# A nanobody against a Malassezia CoA-binding domain-containing protein

The starting design is a 123-residue nanobody (VHH) that rests its three CDR loops and part of its framework on a CoA-binding domain-containing protein from Malassezia. All structures here are predicted, and each binding outcome is computed from them rather than measured.

Target sequence: MVSPAEQHAMHQFFRARQYAVVGASADRNKFGNKVLRWYIDRHLNVTPVHPSQSSIEGHMATKTLGDVMDQAPNPYEALTGVSIITPPSVSLKLLQDAISDKRISGFWLQPGAADALVVKWISEQPTDLQKKMIYSGPCILVEGDNLARMTGRL

Starting design: EVQLVESGGGVVQPGGSLRLSCAASGFTISDYNMYWYRQAAGIERELIAAIYPNGSTNYVDSVKGRFTISRDNSENTMYLQMNSLRAEDTGLYYCARISVDVADSPITMALIWGQGTLVTVSS

A model of the two together, with the target as the first chain:
């Protein structure tokens, strides 16, 4: 069974009112593009995060994850869910920098974004922070529709 | 060559049980997300169960408490134990593997499917 904390994170993820895709890509064959299009096709408010491209799939990109919340009108009320499609070392740094940001209500590390070191680091965090983390394998392209329907977002 | 071969389908009465198998070759099953899907006639495939590399599992509501996904890593095989079967469980059952290549930049993802095994629940 997925742990109670991660189960909580899965059930809460789609309560967010906006979303960010870290590791977005303009290449439609790549995972970060497929995840971005998953949100777009479902009419969810999503922002691609990319260090150098100004837009992807017709959506304005931001250079950093923090910019997504900085640009939002009510970021402490309309919380952000973050999809992460980055190599594990990049994912770990992102989490360490962002885990205390109260504007983020969920982190979803897609398959391949978390290795043993990332998992160990998550397990060492307080339970209330672990309850924001999806990391053990769930993929939004496979599980996302069911989870979004459970919250009424779809 | 990566292959998934489902077996164990058949005809059962309502309330009966079946155990499906998904034999994997060309990869180590415990390194990947593995899924069971089913497809009733005239309907798109639906996800029913997942097992992740760490052994954690997840189910859709319609099968929770009745179906159990598992794997035997020494046999490189995933299973679906189906109990308390109902007529609406009738369909073609597929196993699937997700593949993610994190060495690519950007990262590549794909799904790989078996050919399916038929389950018919009828009196």
């Amino acid at each position: 069974m997925v742990s109670p904390a991660e189960q909580h994170a899965m059930h809460q993820f789609f309560r967010a009112r906006q979303y960010a895709v870290v590791g977005a890509s303009a290449d439609r064959n790549k995972f970060g593009n497929k995840v971005l299009r998953w949100y777009i096709d479902r009419h969810l408010n999503v922002t691609p995060v990319h260090p150098s491209q100004s837009s992807i799939e017709g959506h304005m990109a931001t250079k950093t994850l923090g910019d997504v919340m900085d640009q939002a009108p009510n970021p402490y009320e309309a919380l952000t869910g973050v999809s992460i499609i980055t190599p594990p070392s990049v994912s770990l740094k992102l989490l360490q920098d962002a885990i205390s940001d109260k504007r983020i209500s969920g982190f979803w590390l897609q398959p391949g974004a978390a290795d043993a070191l990332v998992v160990k680091w998550i397990s060492e965090q307080p339970t209330d922070l672990q309850k924001k983390m999806i990391y053990s394998g769930p993929c939004i392209l496979v599980e996302g529709d069911n989870l979004a329907r459970m919250t009424g977002r779809l | 060559e990566v292959q998934l071969v489902e077996s164990g389908g058949g005809v059962v009465q309502p309330g009966g049980s079946l155990r499906l198998s998904c034999a994997a070759s060309g990869f180590t099953i415990s390194d990947y997300n593995m899924y069971w899907y089913r497809q009733a006639a005239g309907i798109e495939r639906e996800l029913i169960a997942a097992i992740y590399p760490n052994g954690s599992t997840n189910y859709v509501d319609s099968v929770k408490g009745r179906f159990t996904i598992s794997r035997d890593n020494s046999e490189n095989t995933m299973y679906l134990q189906m109990n308390s079967l109902r007529a609406e469980d009738t369909g073609l059952y597929y196993c699937a593997r997700i593949s993610v290549d994190v060495a690519d930049s950007p990262i590549t993802m794909a799904l790989i499917w078996g050919q399916g095994t038929l389950v018919t629940v009828s009196s």

Numbering runs sequentially along each chain, not by an antibody scheme. The binder's Asn33 and Tyr35 (CDR1), Leu47 and Val60 (framework) and Tyr52 (CDR2) meet the target between Gly137 and Asn146. The binder's Ser56 lies against Val2 at the target's N-terminus. CDR3 covers a patch around target Phe31 and Pro111, where binder Ile107 and Met109 add backbone hydrogen bonds to their side-chain packing.

Each mutant is compared with the working design, the best sequence up to that point.

## CDR1, CDR2 and the target's Gly137 loop

If the binder takes tyrosine 52 to isoleucine, the complex is predicted to be far less stable. Tyr52 lies against target Val2, Gly137 and Pro138 and hydrogen-bonds to Glu143. The mutant cannot be placed reliably, so its contacts are unknown, but a short, branched side chain probably replaces neither the ring nor the hydroxyl. Tyr52 stays.

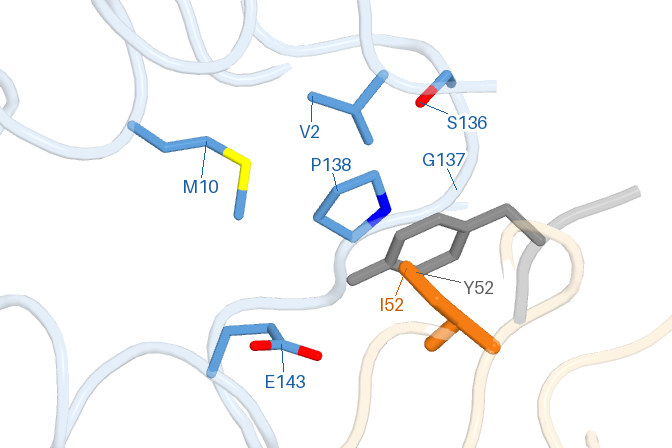
Tyrosine 52 to isoleucine, with the old side chain gray, the new one orange, and target residues including Val2, Pro138 and Glu143 blue. The close-ups each come from a single predicted structure, whose polar contacts are dashed; the text goes by what most predictions agree on, which may be fewer bonds.

The takeaway for asparagine 33 to alanine is that predicted binding holds steady. Asn33 touches target Gly137 and hydrogen-bonds to its backbone, whereas alanine only grazes it. That bond appears to add little, perhaps because water serves both partners about as well. The working design is unchanged.

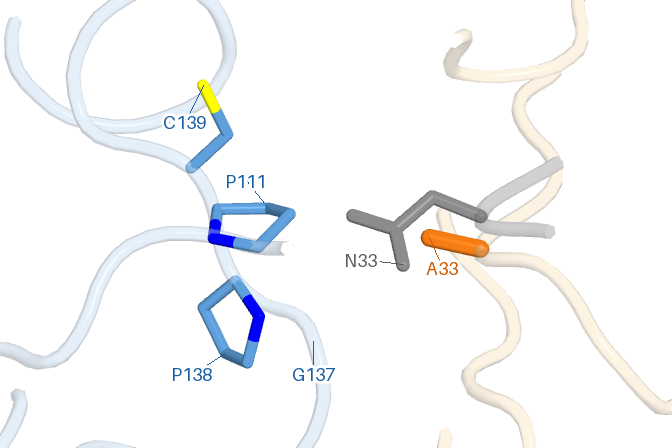
Asparagine 33 to alanine, near target Pro111, Gly137, Pro138 and Cys139.

Calculations indicate that asparagine 33 to glutamine together with tyrosine 52 to arginine strongly disfavors complex formation. Both original residues meet target Gly137, and the mutant has no dependable binding arrangement. Trading a rigid ring for a flexible, charged chain is a plausible cause, but the substitutions are not separated here. Neither is kept.

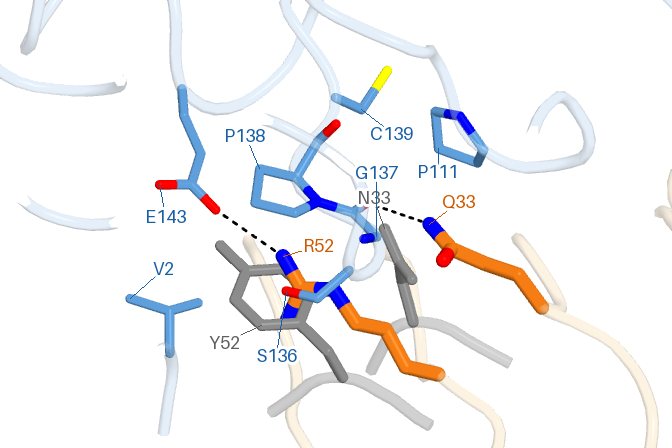
Asparagine 33 to glutamine and tyrosine 52 to arginine, near target Val2, Gly137, Pro138 and Glu143.

Glycine 55 to isoleucine, in CDR2, is expected to make the nanobody a less potent binder than the working design. Gly55 has no consistent contact with the target and the mutant's placement is uncertain, so contacts do not explain the loss. The loop may need backbone angles that only glycine adopts easily. Gly55 stays.

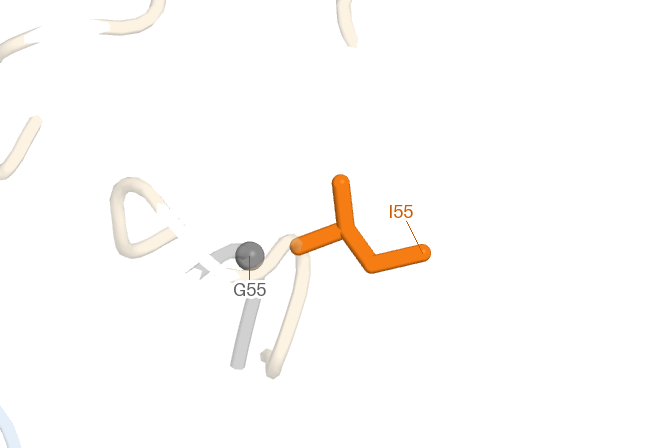
Glycine 55 to isoleucine, with no target residue near enough to draw.

## CDR3 at target Lys30 and Pro111

A note on proline 106 to glycine: it greatly improves predicted affinity. Pro106 sits against target Ser25 and Lys30, with a hydrogen bond from its backbone to the lysine, while glycine hardly reaches Lys30. Elsewhere, binder Ser56 gains target Met1 and binder Val102 gains target Pro87, while binder Tyr35 and Ile98 let go of target Glu143 and Cys139, respectively. Removing the rigid proline may let CDR3 settle with less strain. This mutant becomes the working design.

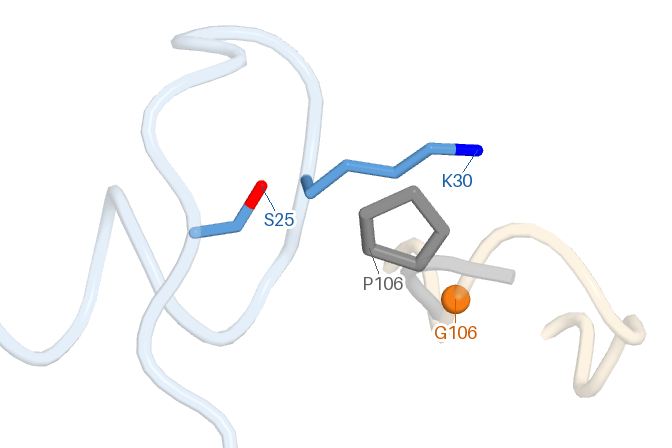
Proline 106 to glycine, beside target Ser25 and Lys30.

Assuming the binder acquires isoleucine 98 to leucine, the modelled complex is more stable. Ile98 now touches only target Pro111, whereas leucine also reaches Cys139. Binder Tyr35 regains its hydrogen bond to target Glu143, and binder Met109 settles against target Lys34 and Leu141. Moving the branch point one carbon outward may fit this nonpolar patch better. Leu98 is carried forward.

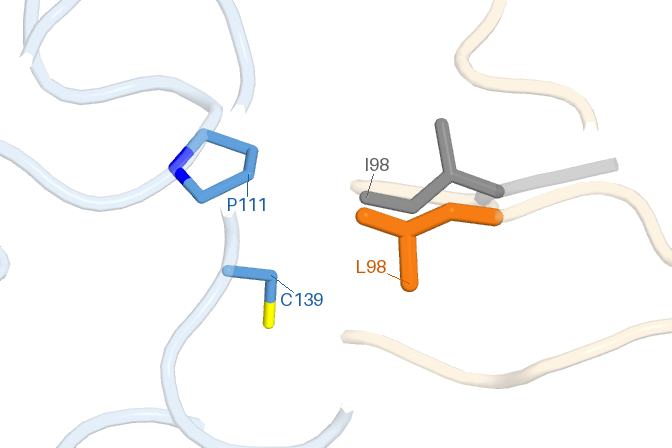
Isoleucine 98 to leucine, beside target Pro111 and Cys139.

## The target's N-terminus and Glu143

For tyrosine 52 to leucine, the takeaway is that predicted binding deteriorates sharply. Tyrosine contacts target Val2, Gly137, Pro138 and Glu143, but leucine keeps only Pro138. The glutamate loses its hydrogen bonds from both position 52 and binder Tyr35. New contacts, including a backbone hydrogen bond between binder Asn54 and target Met1, do not compensate. Hydrophobicity alone seems insufficient here, and Tyr52 stays.

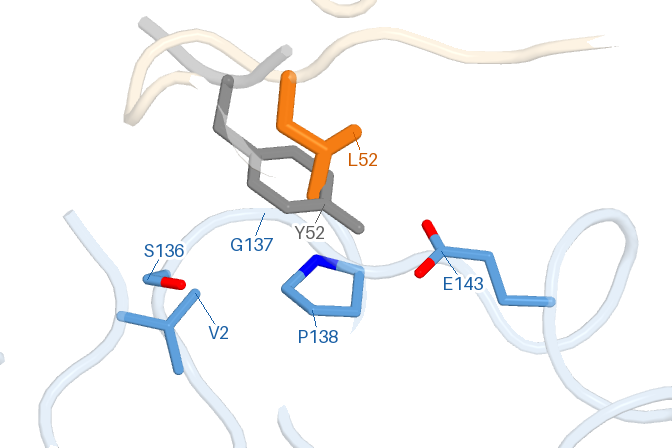
Tyrosine 52 to leucine, among target Val2, Gly137, Pro138 and Glu143.

By our calculations, serine 56 to phenylalanine disfavors complex formation. Both residues lie against target Met1 and Val2, but only serine hydrogen-bonds to the Met1 backbone. Binder Tyr35 also loses its bond to target Glu143, and binder Met109 its packing against target Lys34. The ring finds no new partner and may crowd the target's N-terminus. Ser56 stays.

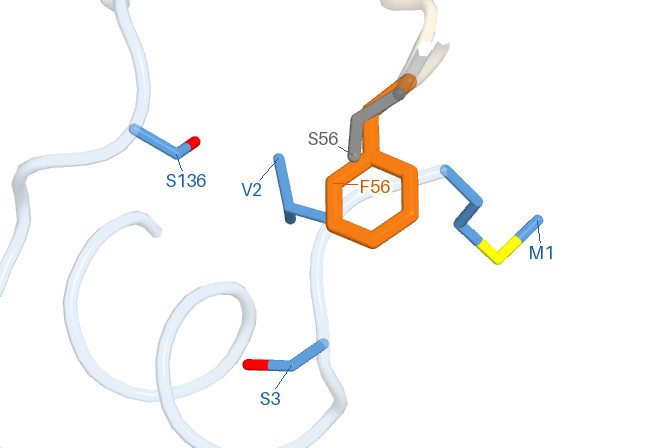
Serine 56 to phenylalanine, near target Met1, Val2, Ser3 and Ser136.

Asparagine 33 to serine with asparagine 58 to tyrosine is predicted to render the binder more potent. Ser33 gives up the hydrogen bond to target Gly137. In CDR2, Asn58 only brushes target Met10 and Glu143, while Tyr58 rests against both. The gain comes although binder Tyr35 loses its bond to target Glu143 and binder Met109 its packing on target Lys34. Since alanine at 33 is neutral, the ring spanning two helical residues is the likelier cause, though no mutant isolates it. Both substitutions join the working design.

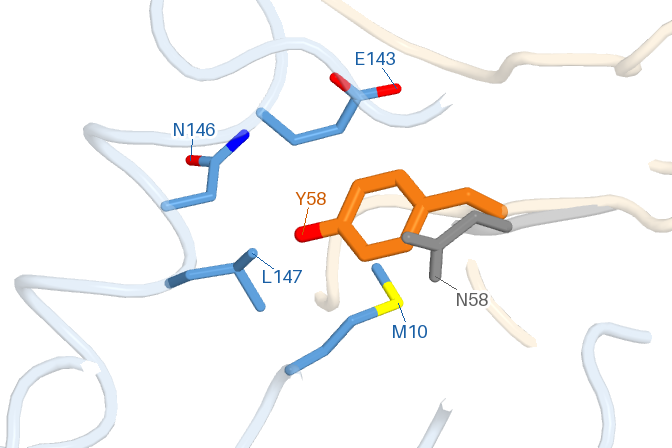
Asparagine 58 to tyrosine, near target Met10, Glu143, Asn146 and Leu147.

## The CDR3 tip at target Lys30 and Pro87

Of serine 105 to arginine, note that it leaves computed affinity about as it is. Ser105 skims target Lys30, and Arg105 hydrogen-bonds to it through the binder's backbone. That bond makes no use of the arginine side chain, which may be why little changes. Ser105 stays.

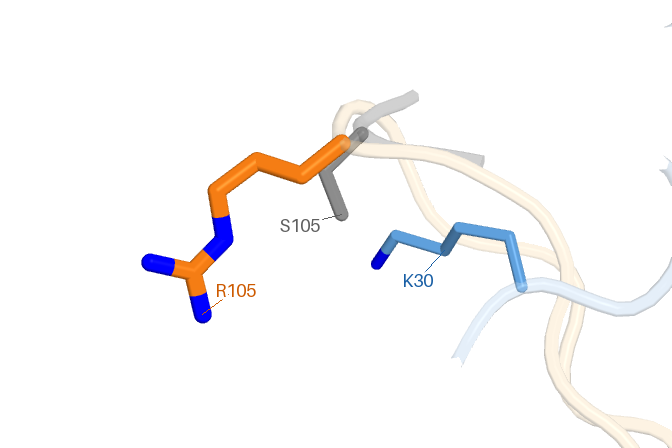
Serine 105 to arginine, beside target Lys30.

Should the binder take leucine 98 to isoleucine and valine 102 to aspartate, the complex is expected to be about as stable as before. In this background, either residue at 98 touches only target Pro111. Val102 lies against target Pro87 and Gly112, while aspartate keeps just a glancing contact with Pro87. Binder Ser105 gains a hydrogen bond to target Lys30. The two effects may be small or may cancel, and neither substitution is adopted.

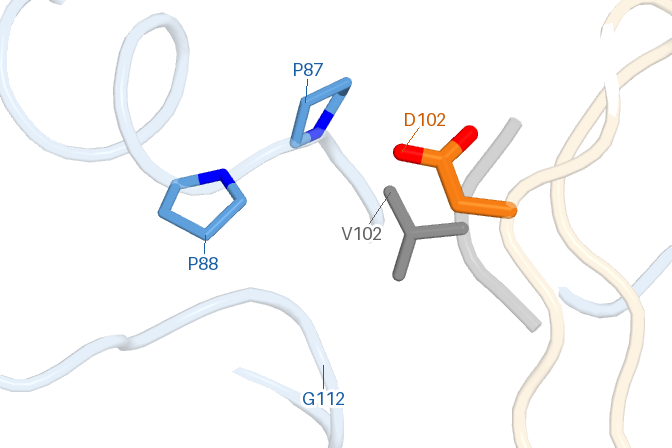
Valine 102 to aspartate, near target Pro87, Pro88 and Gly112.

The upshot of serine 105 to aspartate is that modelled binding holds steady. A faint contact with target Lys30 becomes a salt bridge, whose benefit may be offset by the cost of stripping water from the charges. With both charge signs tolerated, this position seems to matter little. The working design keeps serine.

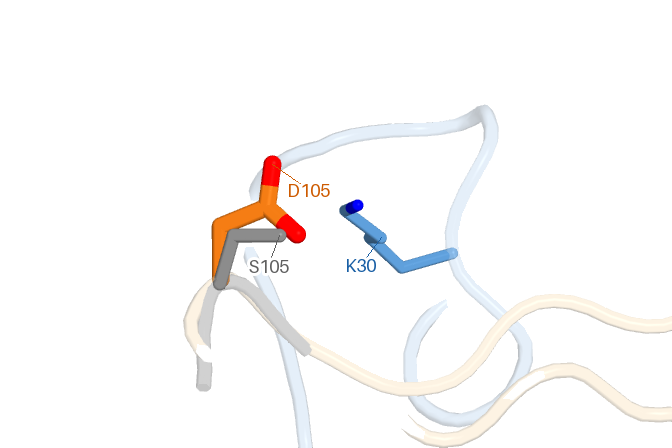
Serine 105 to aspartate, beside target Lys30.

## Across the CDR2 and CDR3 patches

Calculations show tyrosine 58 to alanine with valine 102 to isoleucine strongly disfavoring the complex. Position 58 loses target Met10 and Glu143, and position 102 loses target Pro87 and Gly112. Binder Ile107 also comes away from target Phe31 and Ile85, breaking its backbone hydrogen bond. Contacts gained at target Gly137 and Glu143 do not make up for this. The binder appears to shift, but neither substitution can be blamed alone, and both are dropped.

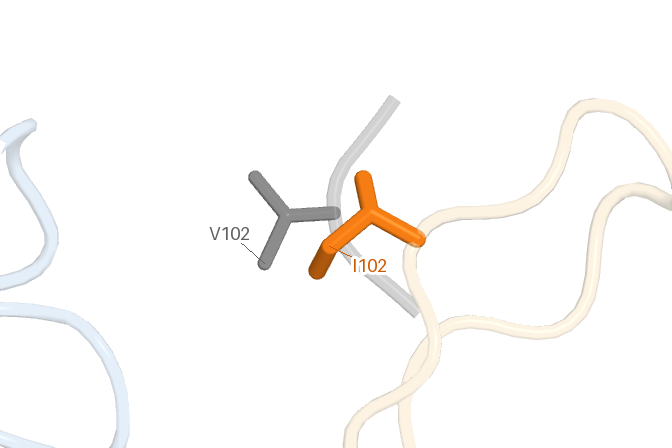
Valine 102 to isoleucine, with the old binder laid onto the new pose and no target residue near enough to draw.

Serine 56 to isoleucine is predicted to leave the binder less potent than the working design. Both side chains touch target Met1 and Val2, but in the mutant binder Tyr52 loses its contact with Val2. Serine has no hydrogen bond to lose in this background, so excess bulk is the likelier explanation for both isoleucine and phenylalanine. Ser56 stays.

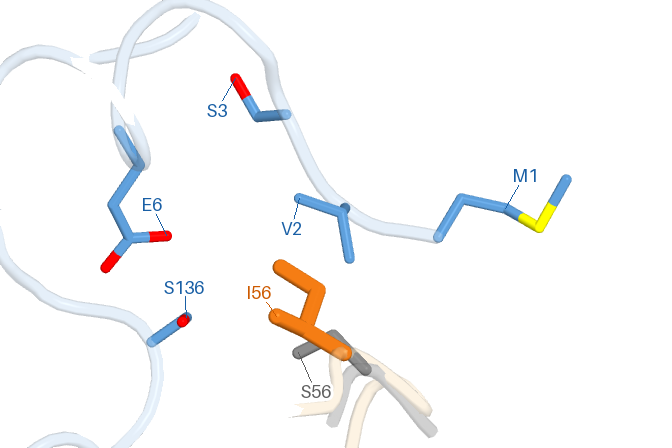
Serine 56 to isoleucine, near target Met1, Val2, Ser3 and Glu6.

A note on valine 102 to tyrosine with isoleucine 107 to asparagine: the pair weakens predicted affinity. Tyr102 does not keep valine's contacts with target Pro87 and Gly112. Ile107 nestles against target Phe31, Ile85 and Thr86 and bonds backbone to backbone with Phe31, whereas Asn107 only grazes target Asn29, Lys30 and Phe31. A polar amide probably suits this largely nonpolar site poorly, though the tyrosine may share the blame. Neither is kept.

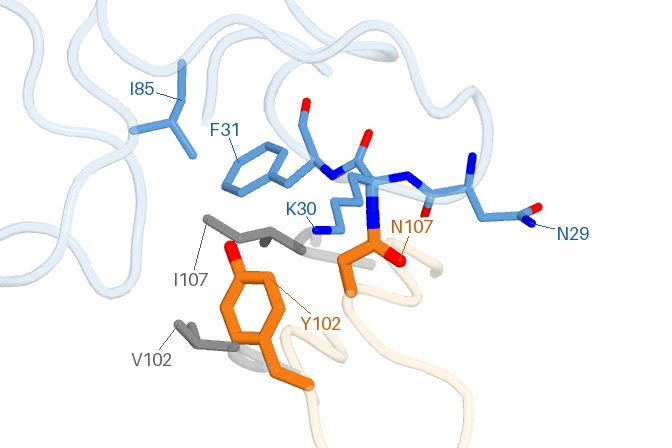
Valine 102 to tyrosine and isoleucine 107 to asparagine, with the old binder laid onto the new pose and target Asn29, Lys30, Phe31 and Ile85 drawn.

If the binder acquires glycine 106 to glutamine, the predicted complex is less stable. Glutamine makes fuller contact with target Lys30, and binder Val100 gains target Phe31, but binder Val102 loses target Pro87. That contact is also absent with proline at 106, which suggests that glycine's small size or flexibility helps seat the loop. Gly106 stays.

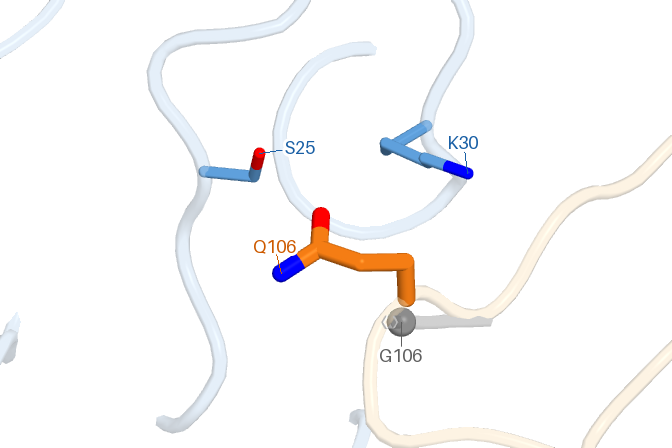
Glycine 106 to glutamine, beside target Ser25 and Lys30.

## The whole interface

The best design carries asparagine 33 to serine, asparagine 58 to tyrosine, isoleucine 98 to leucine and proline 106 to glycine. It is predicted to bind far better than the starting design, and its interface is modelled with confidence.

Final design: EVQLVESGGGVVQPGGSLRLSCAASGFTISDYSMYWYRQAAGIERELIAAIYPNGSTYYVDSVKGRFTISRDNSENTMYLQMNSLRAEDTGLYYCARLSVDVADSGITMALIWGQGTLVTVSS

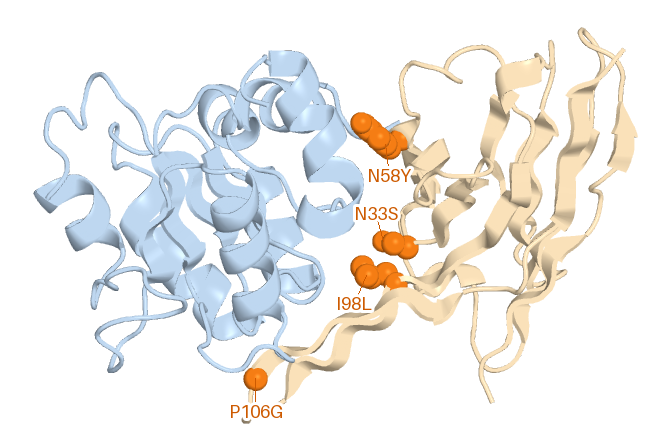
The final complex, with the target pale blue, the binder pale orange and side chains that differ from the start as orange spheres.

The predictions favor a binder that holds two patches. On the CDR2 side, they favor Tyr52, with its ring against target Val2, Gly137 and Pro138 and a hydrogen bond to Glu143. Nearby, they favor glycine at 55, a small residue such as serine at 56, and probably tyrosine at 58 across target Met10 and Glu143. Binder Tyr35 and Leu47 cover target Val142.

In CDR3, the favored design uses nonpolar side chains: Ile107 and Met109 around target Phe31, Leu98 and Val100 on target Pro111, and Val102 by target Pro87. Glycine is preferred at 106, while the advantage of Leu98 may depend on context.

The predictions argue against aliphatic replacements for Tyr52, bulk at 55 or 56, proline or glutamine at 106, and changes that pull Ile107 off its site. They show little reward for a hydrogen bond from position 33 or a charge at 105. The bond from binder Tyr35 to target Glu143 appears in better and worse mutants alike, so it is a poor guide to predicted affinity.